# Fitting a minibinder to a helix flanked by arginines

How does a binder grip a helix on which leucines and alanines lie among polar and charged side chains, with arginine-rich loops at either end? It must cover nonpolar surface without leaving buried polar groups short of partners. That is the problem posed by this site on a DUF4332 domain-containing protein from Acidobacteriota. All structures and binding outcomes here are computed predictions, not measurements.

Target sequence: MMPYGVRKIGGVGPAVAAKLAKAGIRTTDGLLGACRDRRERRLLSERTGLPERQIQRLVNRADLMRIRGVGADFAELLVASGVRTVRDLSRRRALNLALKMSAVNAEKKLSRRAPSASMVERWIAKAKELKDAAG

Starting minibinder, 86 residues: DERERELFEQFKQQFIRLIRELLRRAPSDRRGPIREFLRTVERSGPKSERDERELIEMVHKALKELGLDIDDDDDDDDDDDRRRRR

Each design is made from the incumbent, the best binder so far, and compared with it. Substituted residues always belong to the binder.

## 1. F15→N and D75→S

F15, in helix 1, rests against the target's S102, while loop residue D75 forms a salt bridge with target R84. The design underperforms badly in silico. No reliable binding pose emerges, and either substitution could be responsible.

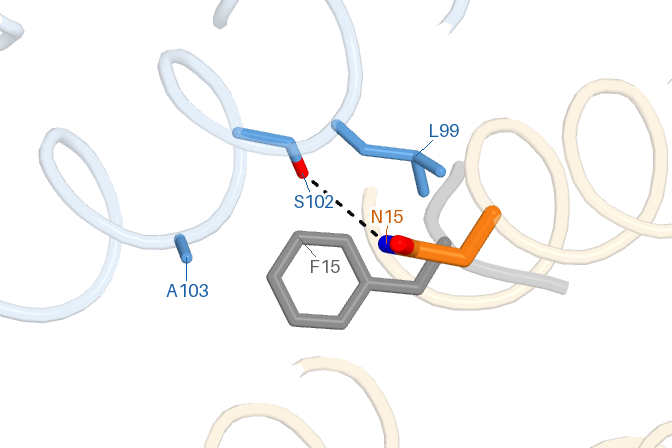
F15→N near target L99, S102 and A103, with the old side chain gray, the new one orange and the target's residues blue. Each close-up shows one of several predicted models, with close polar atoms joined by dashes; a bond that most other predictions lack is treated as absent in the text.

## 2. Q14→Y, F15→L and D75→E

Q14 hydrogen-bonds to the target backbone at A114 and P115; F15 and D75 meet target S102 and R84, respectively. The predicted effect is strongly negative. With the binder's placement uncertain, losing the glutamine's bonds is only one possible cause.

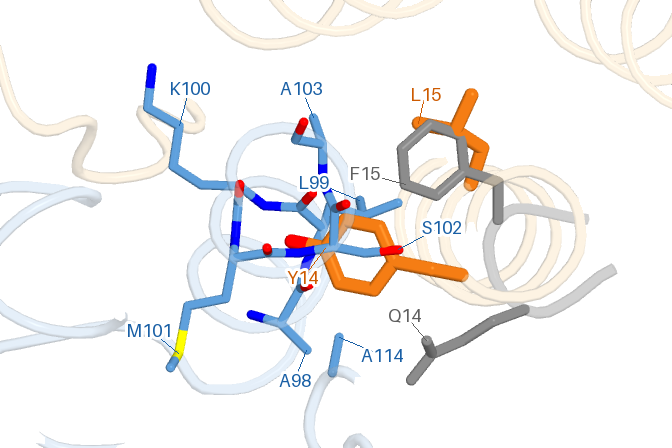
Q14→Y and F15→L, overlaid on the incumbent's pose, near target L99, S102 and A114.

## 3. F15→Y

A hydroxyl is added to the ring that touches target S102. This design falls far short of the incumbent in silico and cannot be placed confidently. The site may lack room for a longer ring system, or a partner for a hydroxyl at its tip.

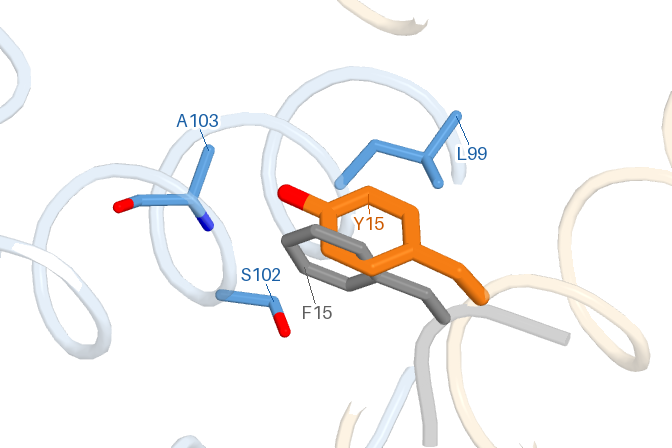
F15→Y beside target L99, S102 and A103.

## 4. F15→H and R25→N

Histidine replaces the ring beside target S102. Farther along helix 1, R25 lies against target L95 and pairs with target E121. The pair has a large negative predicted effect, leaving no dependable structure from which to assign blame.

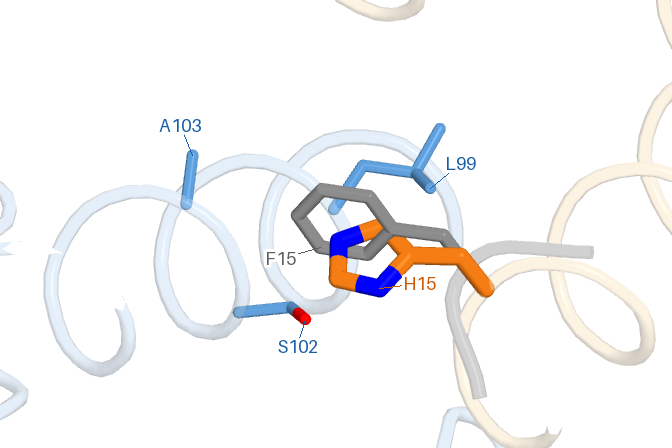
F15→H with target L99, S102 and A103.

## 5. L7→I

L7, early in helix 1, has no persistent contact with the target. Its isomer underperforms in silico. I7 does reach target K109, so the contacts do not explain the loss; isoleucine's lower helix propensity might contribute.

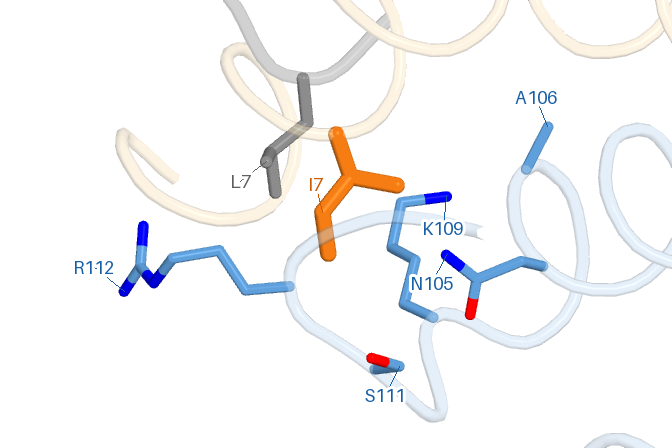
L7→I near target N105, A106 and K109.

## 6. Q14→F, L63→I and D75→E

Q14 bonds to the target's loop backbone, L63 in helix 3 leans on target L99, and D75 pairs with target R84. In silico, the combination underperforms by a wide margin. Its pose is unresolved, though phenylalanine's inability to make glutamine's hydrogen bonds is a plausible factor.

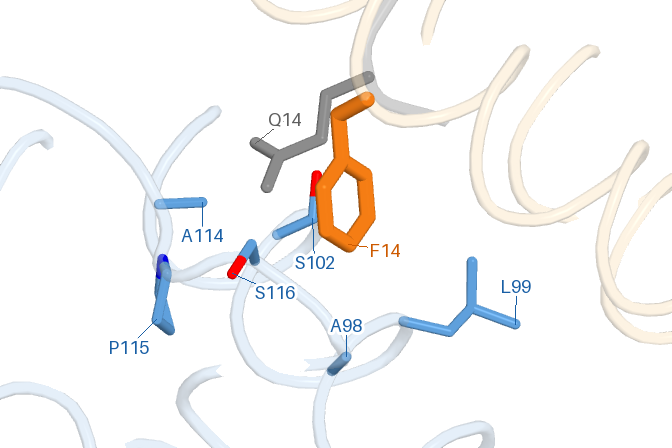
Q14→F near target S102, A114 and P115.

## 7. Q14→Y and F15→N

These neighbours contact the target's A114–P115 backbone and its S102, respectively. The predicted effect is sharply negative, with no trustworthy arrangement of the chains. Neither substitution is tested alone, so their shares are unknown. The starting design remains the incumbent.

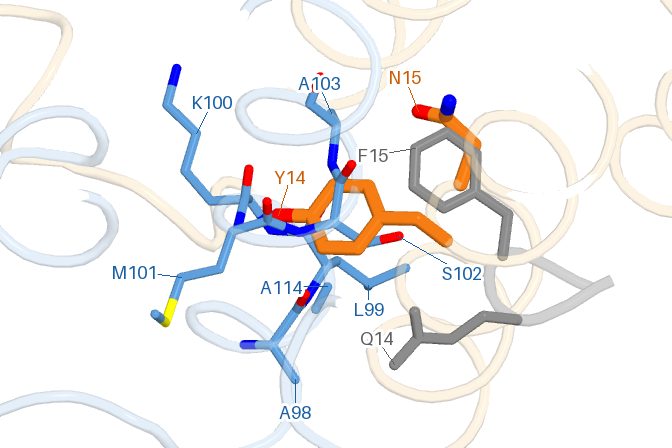
Q14→Y and F15→N, superimposed on the incumbent's pose, with target L99, S102 and A114.

## 8. F15→Q and I70→G

F15 sits against target S102. Loop residue I70 touches target R92 and hydrogen-bonds to it through the binder's backbone. The design outperforms the incumbent in silico, and both substitutions carry forward.

Q15 hydrogen-bonds to target S102 and the backbone of target L99, while G70 only grazes target R92. Binder F11 gains contact with target A103, and binder Q14 trades its bond to target A114 for one to S102. The salt bridge from binder R25 to target E121 disappears. Glutamine may reach polar partners that the shorter asparagine cannot, but the more flexible loop could also account for the gain.

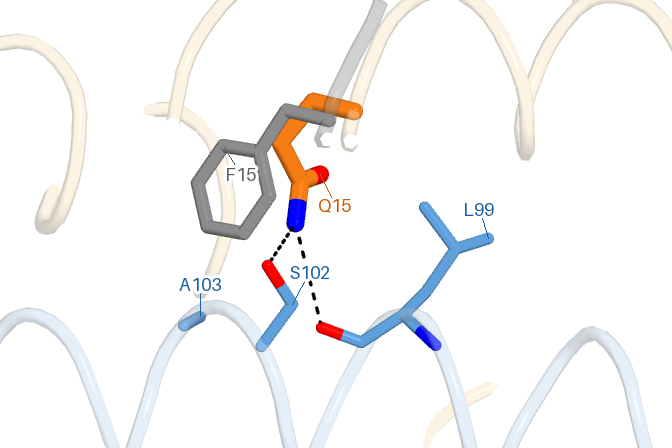
F15→Q alongside target L99, S102 and A103.

## 9. L68→F, D72→S and D74→E

In the loop after helix 3, L68 contacts target N96, D72 brushes target R92, and D74 has no regular partner. This design underperforms severely in silico. No clear pose is found; crowding by the new ring is one untested explanation.

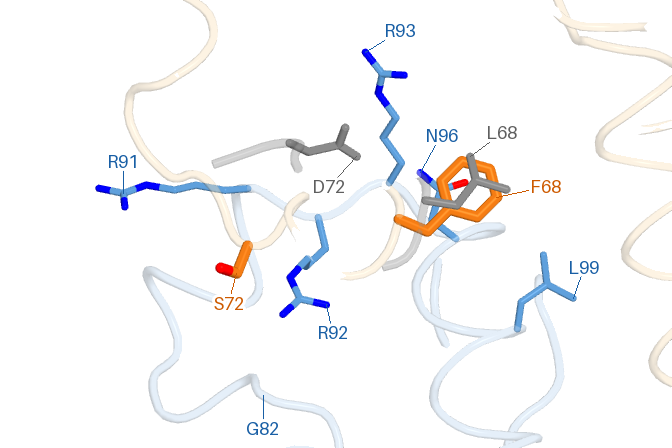
D72→S and L68→F, laid over the incumbent's pose, near target R92, R93 and N96.

## 10. L18→Y

L18, in helix 1, nestles against the target's A98, L99 and A117. The predicted effect is large and negative, and the binding geometry becomes uncertain. This nonpolar patch probably accommodates leucine better than a bulky ring with a polar tip.

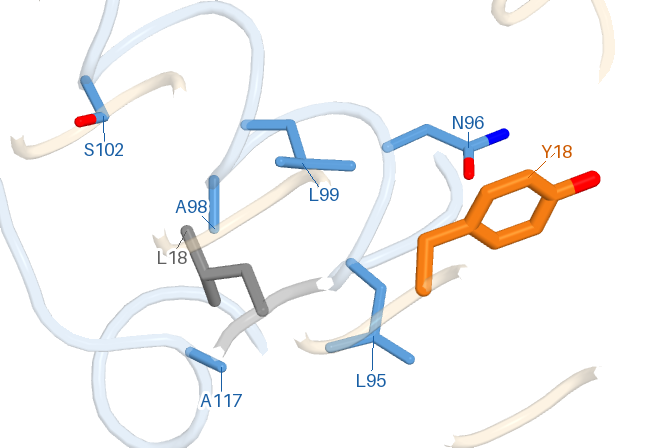
L18→Y, overlaid on the incumbent's pose, among target A98, L99 and A117.

## 11. L7→R

L7 still has no lasting target contact. Arginine here outperforms leucine in silico and joins the incumbent. R7 lies against target K109, and the binder's pose shifts. Both side chains are positive, so this is no salt bridge, and I7 reaches the same lysine without benefit. The gain may instead reflect the shift, or arginine's suitability for an exposed helix.

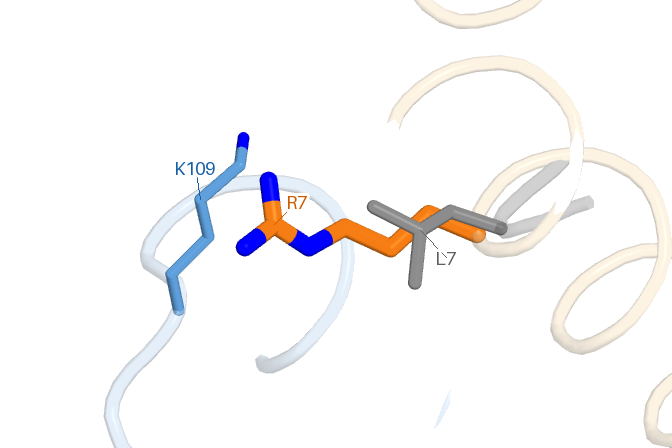
L7→R beside target K109.

## 12. L22→I and L68→A

L22, in helix 1, skims target L95, N96 and L99, while L68 rests on target N96. Together the substitutions have a strongly negative predicted effect. The complex is too uncertain to inspect, but alanine may be too short to preserve the packing of L68.

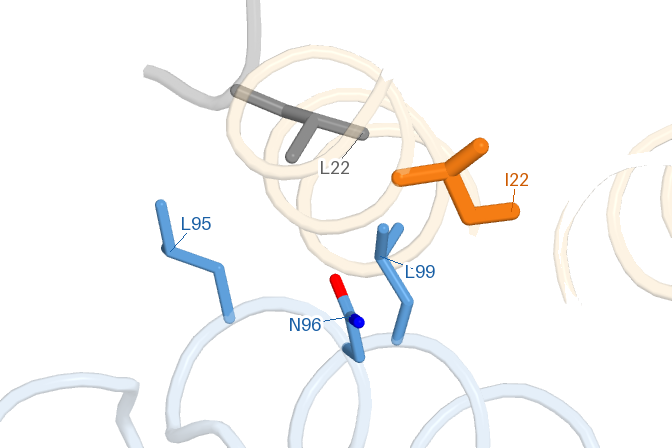
L22→I, placed on the incumbent's pose, near target L95, N96 and L99.

## 13. Q15→I, L22→I and L63→I

Q15 hydrogen-bonds to target S102 and the L99 backbone, L22 lightly touches target L95, N96 and L99, and L63 contacts target L99 and K100. The predicted effect is positive, and this design becomes the incumbent.

All the new isoleucines meet target L99. I22 also settles against target L95, and I63 retains target K100. Closer nonpolar packing plausibly outweighs the lost hydrogen bonds, although no single substitution can take the credit. L22→I and L63→I also appear in designs that underperform, a reminder that a combination says little about each member.

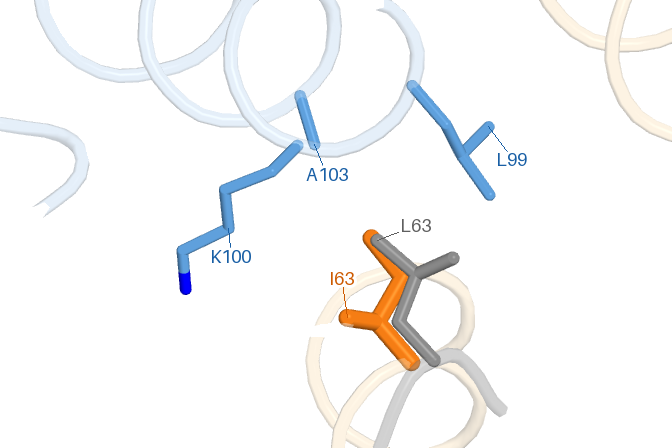
L63→I with target L99, K100 and A103.

## 14. E21→Q and D72→E

E21, in helix 1, touches target L95, and D72 now forms a salt bridge with target R93. The predicted effect is roughly neutral, so the incumbent stays. Q21 keeps the same contact. E72 lies against target R91, bonds to it backbone to backbone, and pairs with target K128. One set of exposed interactions may simply replace another of similar value.

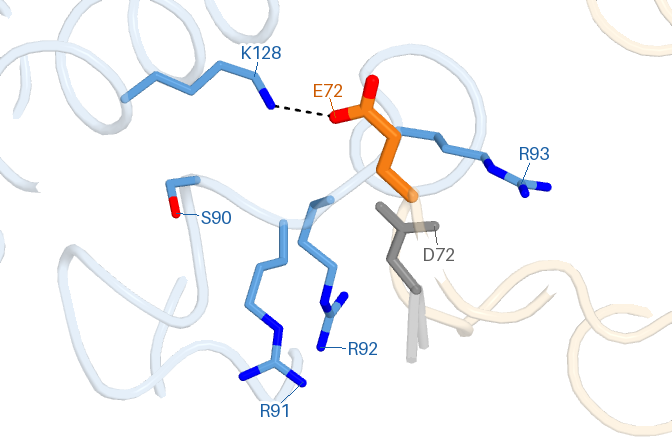
D72→E near target R91, R93 and K128.

## 15. D74→G

D74, in the acidic tail, makes no sustained target contact. The design performs about level with the incumbent in silico and is not kept. G74 finds no steady partner either, suggesting that this position contributes little.

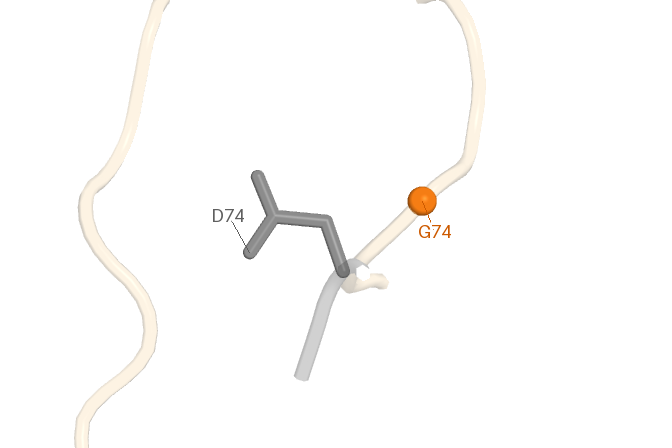
D74→G, with no target residue close enough to draw.

## 16. E4→Q, F11→Y and F37→N

In helix 1, E4 lacks a stable target contact and F11 covers target S102, A103 and A106. F37, in helix 2, just reaches target L99. The design underperforms heavily in silico, with no credible pose. Burying a hydroxyl at position 11 could be costly, as could removing a ring that may support the binder's core.

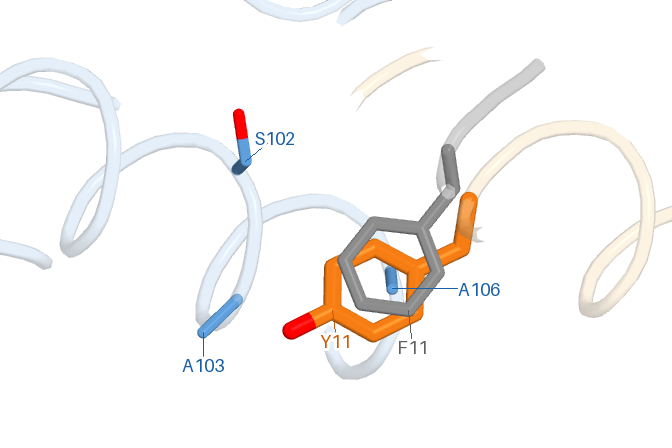
F11→Y beside target S102, A103 and A106.

## What this target asks of a binder

Design 13 is the overall best, carrying L7→R, F15→I (by way of Q), L22→I, L63→I and I70→G. It far outperforms the start in silico, and its interface is predicted with confidence.

Final sequence: DERERERFEQFKQQIIRLIREILRRAPSDRRGPIREFLRTVERSGPKSERDERELIEMVHKAIKELGLDGDDDDDDDDDDDRRRRR

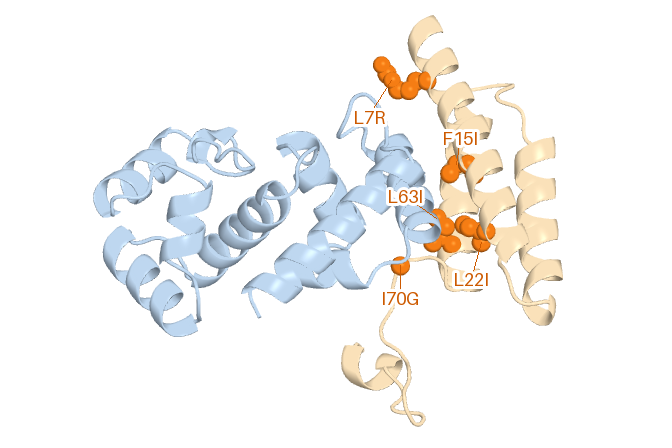
The final complex, with the target pale blue, the binder pale orange and side chains that differ from the start as orange spheres.

The predictions favor an aliphatic cluster around target L99, supplied by binder I15, L18, I22 and I63. On one side, binder E21 and R25 help cover target L95, and L68 rests on target N96. On the other, binder F11, I56 and H60 cover the surface around target A103 and A106.

Polar side chains complete the modelled interface: binder Q14 bonds to target S102 and the P115 backbone, H60 to target E107, and D72 to target R93. Position 7 favors arginine over leucine or isoleucine, though it is not among the final contacts. Glutamine at 21 with glutamate at 72 is tolerated, as is glycine at 74.

The clearest substitutions to avoid are tyrosines at 15 and 18, each unfavorable alone. Aromatics at 14 and replacements of F11 or L68 are suspect, but are tested only in combination. Overall, the predictions favor compact nonpolar side chains against the target's leucines, with hydrogen-bonding and charged groups around them.